Designing a minibinder against a SnoaL-like polyketide cyclase

The target is a SnoaL-like polyketide cyclase from Planktomarina temperata, or possibly one domain of it. The site consists mostly of helices and a loop, with exposed hydrophobic side chains flanked by charged ones.

Target sequence: MVLSSVKSALNNALVRDSMNCNTFRLKQWWRIIMTAEEIVMGGYAAFGSGDMEALGKIYHPECKTTFHGSHALGGEYVGFQDLLTNMLARLNDAWPGFNLSVDKVVSDDTNVCVFCTFTADGGLSGKGVHSFVVENGLEVSFDLYWDSAYWAEHCKI

Starting binder, 65 residues in three helices: SDLDELLAGFNPEDREEFEKLASDFLKAREDYRKNRGDYKKTLDDFMKAARKMEKFFDKAEARNA

Predicted starting complex, target first:
Amino acid sequence: MVLSSVKSALNNALVRDSMNCNTFRLKQWWRIIMTAEEIVMGGYAAFGSGDMEALGKIYHPECKTTFHGSHALGGEYVGFQDLLTNMLARLNDAWPGFNLSVDKVVSDDTNVCVFCTFTADGGLSGKGVHSFVVENGLEVSFDLYWDSAYWAEHCKI
Amino acid sequence: SDLDELLAGFNPEDREEFEKLASDFLKAREDYRKNRGDYKKTLDDFMKAARKMEKFFDKAEARNA
Repeated sequence: MVLSSVKSALNNALVRDSMNCNTFRLKQWWRIIMTAEEIVMGGYAAFGSGDMEALGKIYHPECKTTFHGSHALGGEYVGFQDLLTNMLARLNDAWPGFNLSVDKVVSDDTNVCVFCTFTADGGLSGKGVHSFVVENGLEVSFDLYWDSAYWAEHCKI
Repeated sequence: SDLDELLAGFNPEDREEFEKLASDFLKAREDYRKNRGDYKKTLDDFMKAARKMEKFFDKAEARNA
């Protein structure tokens, strides 16, 4: 019973995505089976646990990340290595004690909007939205919309 | 298909393990989908179940290599 359900889901995903069924690869099964939302939220789980290898797997090699704002981390990053080294790894330097929690998620087949609360040392707190586009099971764009004036005022770098 | 061929290659022990892991994955995914307002617990459980599926597939692929 369970096996036939999983097999049916895999077959339907392969047909829908126009993938060649003769070349199915188990290493990336989740790109076929999981929705855009589930892929993005898996990234938040990986980020929260510090698993940067898992986090990197869901990014398209040319994924464009834009941190909107005029603070030190504001700008564009292309690919996961650029994002990791030049933005994610600097969050705690910019705002010591940085923490993120998810308030709610709104999505369709390709778009995922994650409503977040950000906190940091010194009683800092703010709301924002992270917007993702997912294509073929990989994130291809990531936009961060924070209260830029607030976070720029408190940015240590 | 490669999926049908892989499934046909499971010995009874691997097939039993796959059925359990797939059942756990589907249940954890359903729990996550139903509890969008409490992401921490249900998301963590869902991703753990997905990781177990990934490890099982890695093992099965290496065995057939």

None of these binders has been made or tested, and all structures and outcomes are computed. Each step mutates the working design, meaning the best binder so far.

Step 1. Asp2→Glu, Leu3→Ala and Met53→Val alter a hydrogen bond to the target's Thr23 backbone, contacts with its Lys7 and Leu10, and a contact with its Trp29, respectively. Relative to the working design, this variant is predicted to bind worse. Glu2 bonds to the target's Cys21 backbone instead, while Ala3 and Val53 keep their partners, perhaps covering them less fully. The starting design stays.

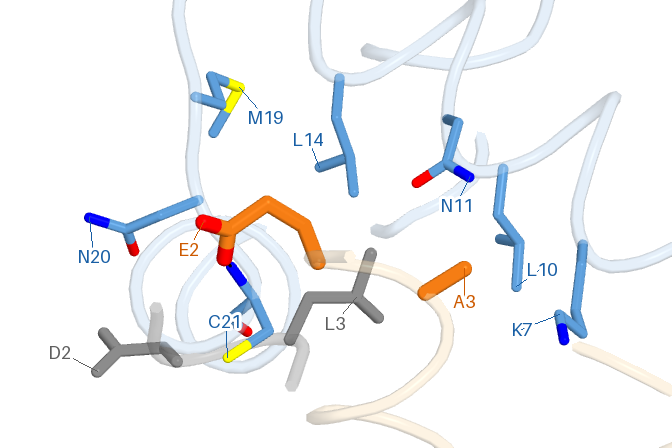
Leu3→Ala and Asp2→Glu near the target's Lys7, Leu10, Asn11 and Cys21, with old side chains gray, new ones orange and target residues blue. Each close-up shows one of several predicted models, with close polar atoms joined by dashes; a bond that most other predictions lack is treated as absent in the text.

Step 2. Leu6→Lys puts a charge in helix 1, where leucine rests against the target's Leu26. The predicted direction for binding is upward. Lys6 lies along the target's Leu14, and the binder's Glu19 gains a salt bridge to the target's Lys7. Lysine's long stem may preserve hydrophobic contact while its charged tip reaches water. This becomes the working design.

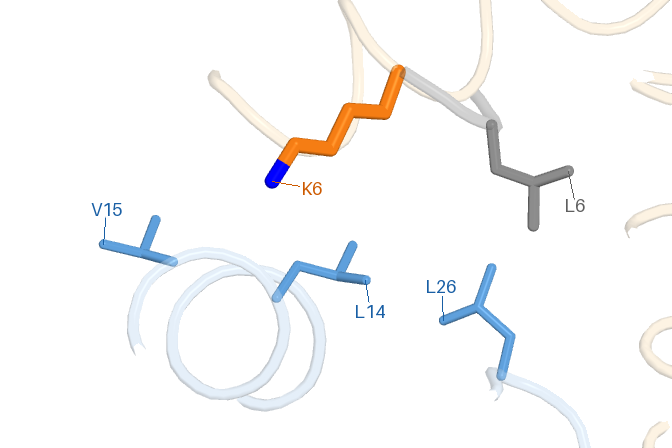
Leu6→Lys with the target's Leu14, Val15 and Leu26.

Step 3. Asp44→Thr, Met53→Val and Glu61→Asp all fall in helix 3. The old residues respectively graze the target's Ala45, touch its Trp29, and engage its Arg25 and Leu26. Once they are replaced, the modelled interaction is greatly undermined, so the variant is dropped. The binder shifts and loses salt bridges to the target's Arg25 and Lys7. Aspartate may be too short for the first.

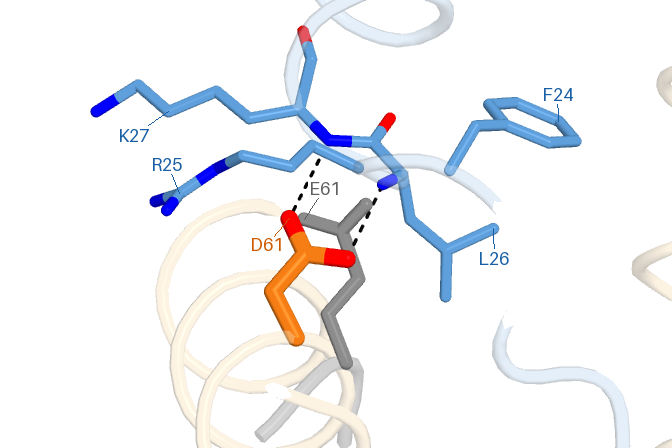
Glu61→Asp beside the target's Arg25, Leu26 and Lys27.

Step 4. Asp2→Glu and Gly9→Lys change residues with no lasting target contact, while Leu43→Ala trims one touching the target's Met41 and Ala45. The variant looks like a much worse binder in the prediction and is set aside. Ala43 reaches only Met41, and Glu19 loses its salt bridge, but no single mutation can be blamed.

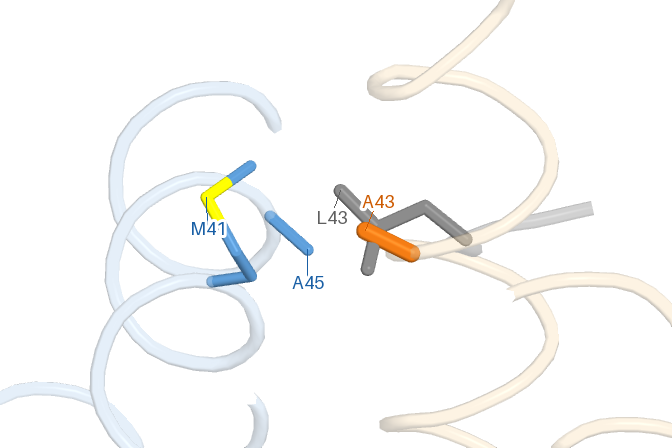
Leu43→Ala with the target's Met41 and Ala45.

Step 5. Phe57→Tyr adds a hydroxyl to a ring nestled against the target's Leu26, Lys27 and Trp29. With it, the complex is expected to be far less stable. Of those partners Tyr57 keeps only Trp29, the binder shifts, and its Arg29 loses a salt bridge to the target's Glu38. The hydroxyl may fit poorly in this particular arrangement, and phenylalanine stays.

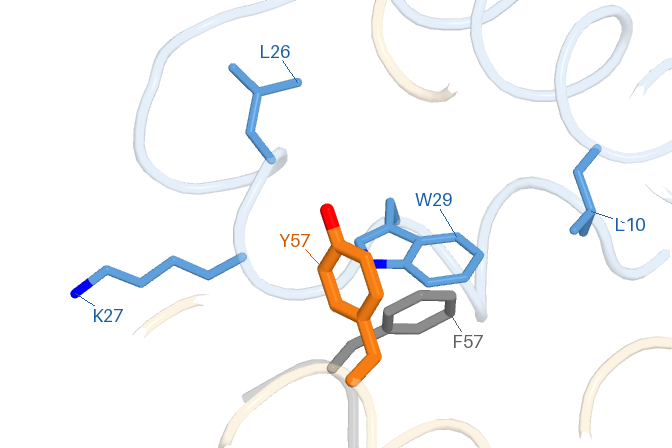
Phe57→Tyr among the target's Leu10, Leu26, Lys27 and Trp29.

Step 6. Glu19→Gln removes the charge paired with the target's Lys7, Tyr32→Arg replaces a ring skimming its Glu37, Glu38 and Met41, and Gly37→Asn alters a loop residue without regular contacts. Against the working design, predicted binding is far worse. No reliable placement emerges, so any cause, such as lost charge pairing or a strained loop, is a guess. None is kept.

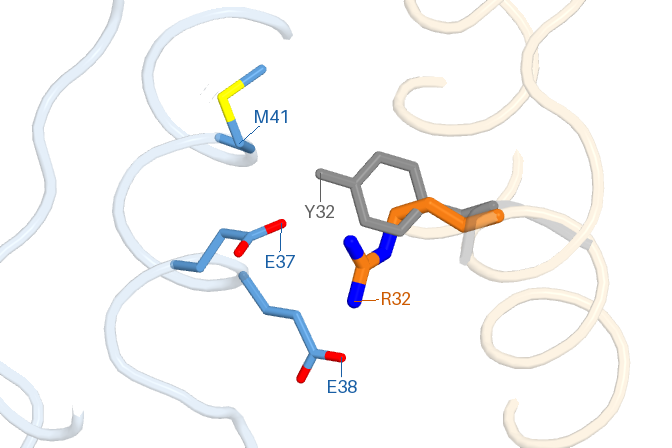
Tyr32→Arg near the target's Glu37, Glu38 and Met41.

Step 7. Leu3→Ala, Arg51→Lys and Met53→Val change residues that respectively touch the target's Asn11 and Leu14, brush its Ala54, and meet its Trp29. Predicted binding heads sharply downward. Lys51 finds a salt bridge to the target's Asp51, but the binder moves and its Phe25 leaves the target's Trp29. The new pairing apparently cannot offset the losses, and the working design stands.

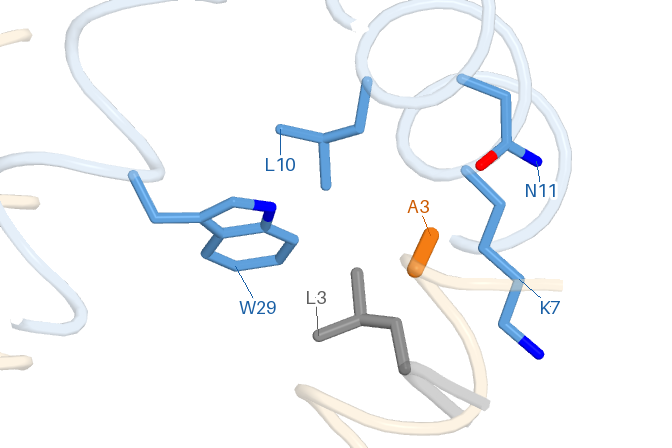
Leu3→Ala with the target's Lys7, Leu10, Asn11 and Trp29.

Step 8. Leu3→Ile alters the contact with the target's Asn11 and Leu14, Arg29→Met replaces a residue bonded to its Ile33 backbone and Glu38, and Phe46→Leu shrinks a ring against its Met34 and Glu38. With these in place, the computed interaction is badly undermined, and they are discarded. The binding mode is uncertain, though methionine can make neither of arginine's polar bonds.

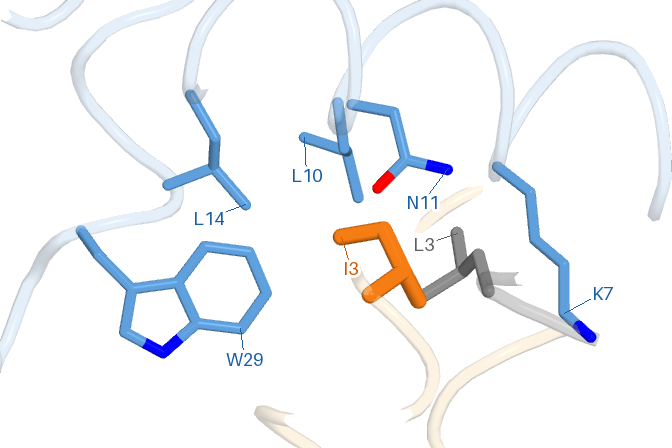
Leu3→Ile near the target's Leu10, Asn11 and Leu14.

Step 9. Met47→Glu, Glu54→Arg and Glu61→Trp replace a contact with the target's Met34 and Gly42 and salt bridges to its Lys57 and Arg25. This looks like a far poorer binder in the model and goes no further. It finds no convincing fit, possibly because acids facing positive charges are gone while a new one faces hydrophobic surface.

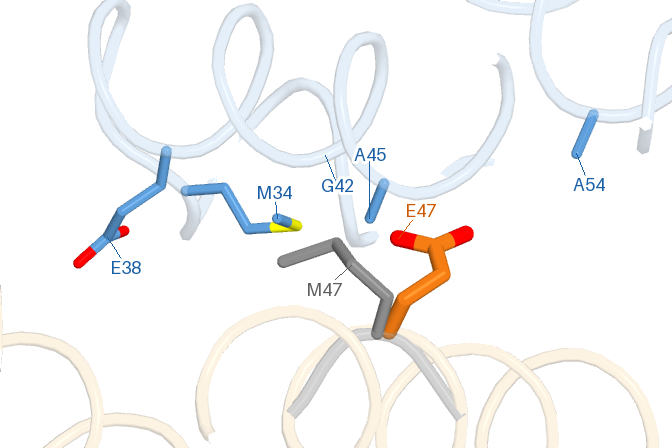
Met47→Glu beside the target's Met34, Glu38 and Gly42.

Step 10. Tyr32→His changes the ring near the target's Glu37, while Arg33→Asn and Glu61→Phe remove charges paired with its Glu38 and Arg25. Given these mutations, the complex is predicted to be much less stable. The binder's position is unresolved, and weaker charge matching is one plausible reason. The working design remains.

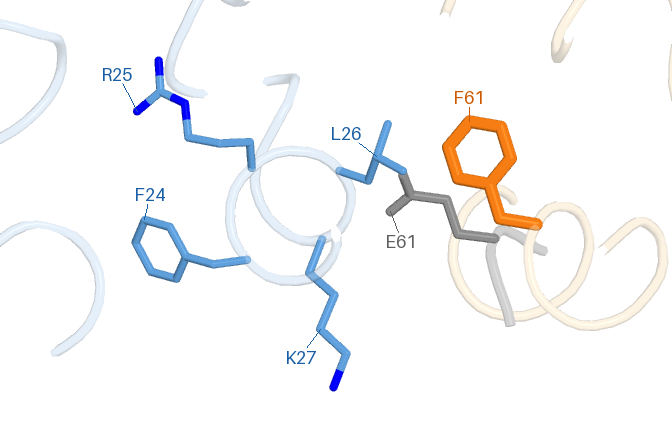
Glu61→Phe near the target's Arg25, Leu26 and Lys27.

Step 11. Lys6→Arg, Glu19→Asp and Arg51→Ile affect residues that respectively lean on the target's Leu14, pair with its Lys7, and graze its Ala54. Compared with the working design, the variant is expected to bind far worse and is dropped. There is no trustworthy structure to explain why, although two of the swaps conserve charge.

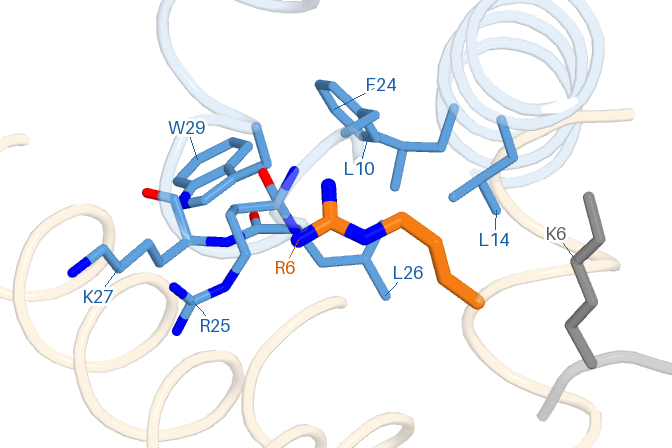
Lys6→Arg with the target's Leu14, Phe24 and Leu26.

Step 12. Leu26→Ile reshapes a contact with the target's Val2, Leu3 and Val6, Gly37→Phe adds bulk to the noncontacting loop position, and Phe57→Leu removes the ring by its Leu26, Lys27 and Trp29. The forecast for binding is steeply downward, and none is retained. No dependable pose appears. Isoleucine's branching may suit the helix less, or the loop may need glycine's flexibility.

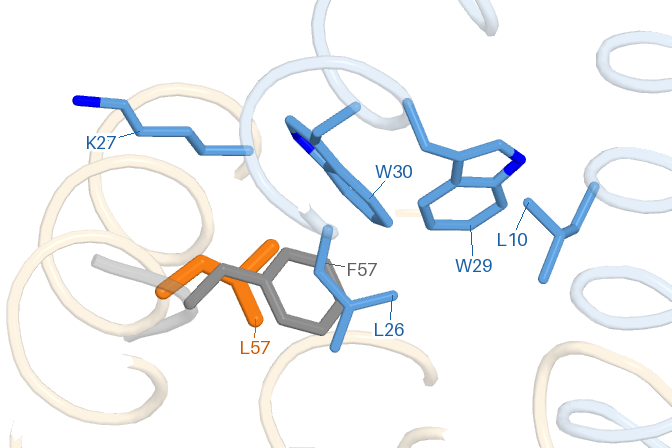
Phe57→Leu near the target's Leu26, Lys27, Trp29 and Trp30.

Step 13. Leu43→Ala, Phe46→Leu and Phe57→Leu shrink helix 3 residues facing, in turn, the target's Met41 and Ala45, its Met34 and Glu38, and its Leu26, Lys27 and Trp29. Once they are made, the predicted interaction is greatly strengthened. The binder shifts, Leu57 trades the target's Trp29 for Trp30, and Lys6 bonds to the target's Phe24 backbone, although Glu19's salt bridge goes. Each mutation appeared earlier in a losing set, so perhaps trimming them together lets the helix reseat. All three are carried forward.

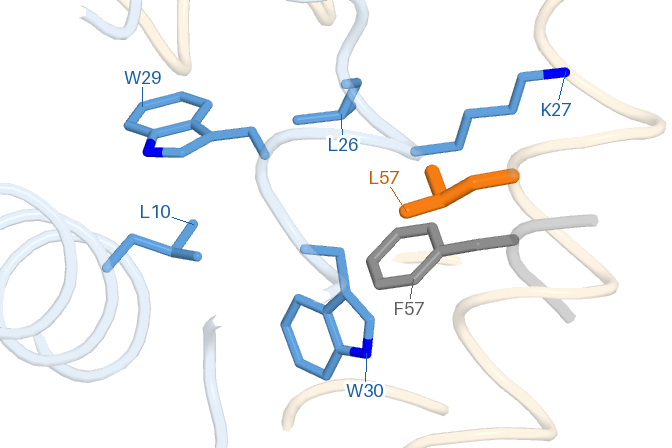
Phe57→Leu with the target's Leu26, Lys27, Trp29 and Trp30.

Step 14. Leu3→Ala cuts back a residue now touching the target's Leu3, Lys7, Leu10 and Trp29. It comes with Lys40→Met, at the fringe of the target's Ala45, and Met53→Val, against its Trp30. The variant looks like a much weaker binder computationally and is not kept. Met40 gains the target's Tyr44, but Ala3 retains only Trp29, suggesting that position 3 needs more bulk.

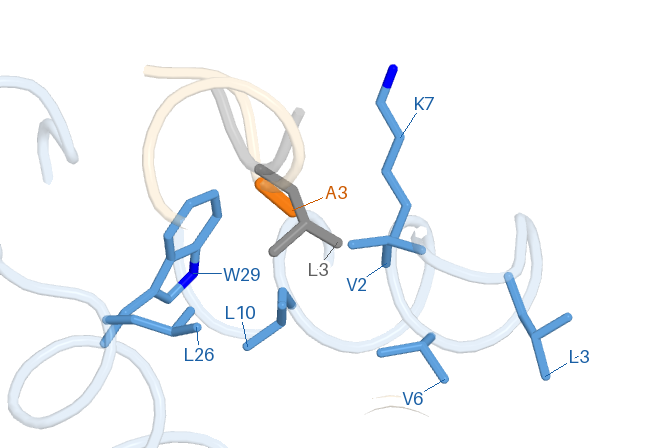
Leu3→Ala among the target's Leu3, Lys7, Leu10 and Trp29.

Step 15. Leu7→Ile rearranges a side chain resting on the target's Leu26. Assuming this change, the modelled complex will be less stable. Ile7 holds no consistent target contact, and neighboring contacts reshuffle. Branching close to the backbone probably costs it reach, so leucine stays.

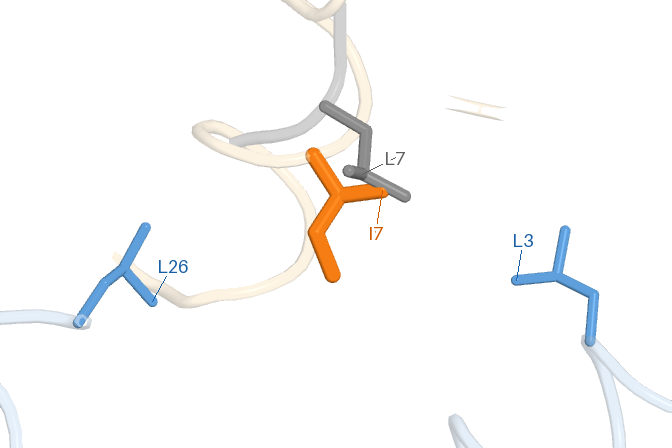
Leu7→Ile near the target's Leu3 and Leu26.

Step 16. Ser1→Ile changes a terminus grazing the target's Lys7. Alongside it, Tyr32→Thr removes a ring that hydrogen bonds to the target's Glu37 and touches its Glu38 and Met41, and Leu46→Ala trims the contact with its Met34 and Glu38. Relative to the working design, computed binding is far worse. No credible placement results, perhaps because the shorter side chains leave this patch uncovered. The set is dropped.

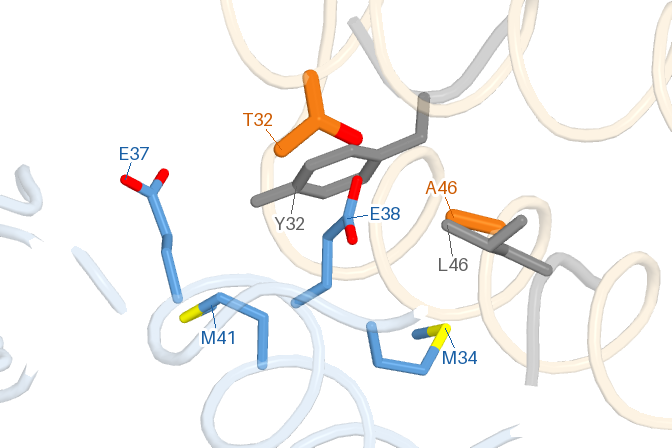
Tyr32→Thr and Leu46→Ala with the target's Met34, Glu37, Glu38 and Met41.

Step 17. Asp2→Glu lengthens an acid touching the target's Cys21 and Trp29. Predicted binding shows essentially no movement either way. Glu2 touches the target's Phe24 instead, suggesting that this end of the helix accommodates either acid. Aspartate is retained.

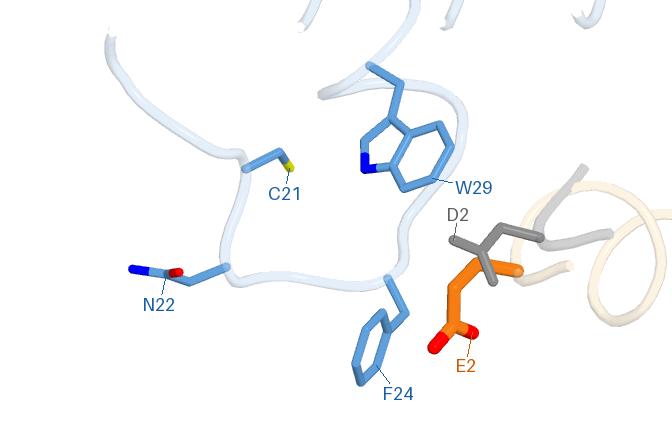
Asp2→Glu near the target's Cys21, Phe24 and Trp29.

Step 18. Ala22→Ile enlarges a residue against the target's Val6, Arg51→Gln replaces one bonded to its Ala54 backbone and touching its Lys57, and Leu57→Tyr puts a ring beside its Leu26, Lys27 and Trp30. With these made, the computed interaction is strengthened. The binder shifts again: Ile22 spans the target's Leu3, Val6 and Lys7, Tyr57 meets its Phe24 and Trp29, and Gln51 just brushes its Trp30. Glu19's salt bridge returns. Fuller hydrophobic packing may explain the gain, though no mutation is isolated, and tyrosine's different showing in step 5 suggests that context matters. All three are kept.

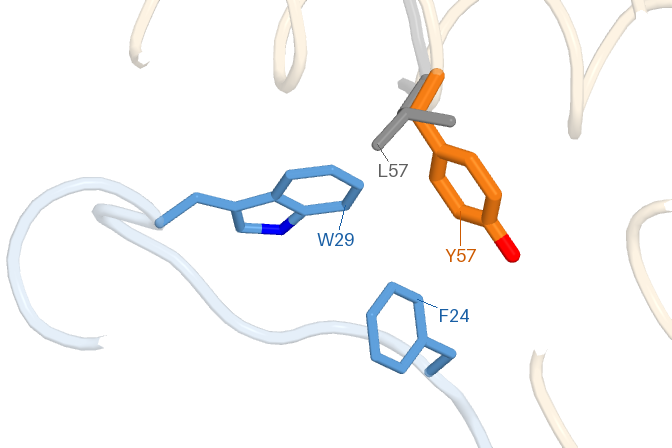
Leu57→Tyr with the target's Phe24 and Trp29.

The best design overall comes from step 18. It carries Leu6→Lys, Ala22→Ile, Leu43→Ala, Phe46→Leu, Arg51→Gln and Phe57→Tyr, and is predicted to bind far better than the start, with a confidently modelled interface.

Final sequence: SDLDEKLAGFNPEDREEFEKLISDFLKAREDYRKNRGDYKKTADDLMKAAQKMEKFYDKAEARNA

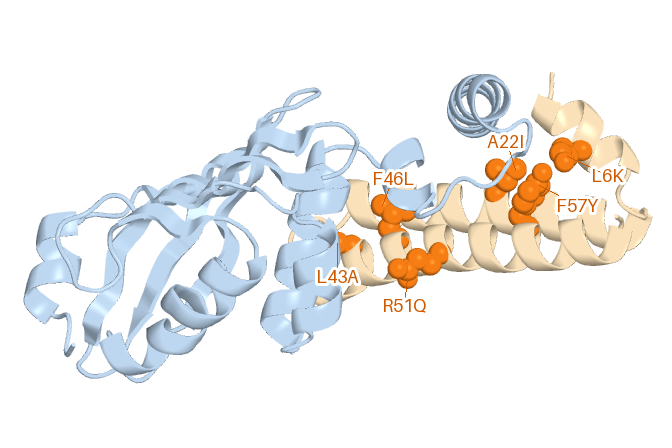
The final complex, with the target pale blue, the binder pale orange and side chains that differ from the start as orange spheres.

What does this target want? The predictions favor hydrophobic cover for its first helix, from Val2 to Leu10, supplied by the binder's Leu3, Ile22 and Leu26. The target's Trp29, Trp30, Ile33 and Met34 take more nonpolar side chains, namely the binder's Phe18, Phe25, Leu46, Met47, Ala50, Met53 and Tyr57, while the binder's Tyr39 covers the target's Met41, Tyr44 and Val102. Smaller residues at binder positions 43 and 46 are favored in combination with a change at 57, and lysine beats leucine at 6.

The polar contacts call for matching partners: the binder's Arg29, Tyr32 and Arg36 for the target's Glu37 and Glu38, Glu19 for its Lys7, and Glu54 for the backbone of its Gln28 and Trp29.

The predictions argue against isoleucine at binder position 7, and against tyrosine at 57 while helix 3 keeps its original bulk. Shrinking the binder's Leu3 or Met53, or replacing its Arg29, Tyr32 or Gly37, also looks risky, although those changes only ever came with other mutations.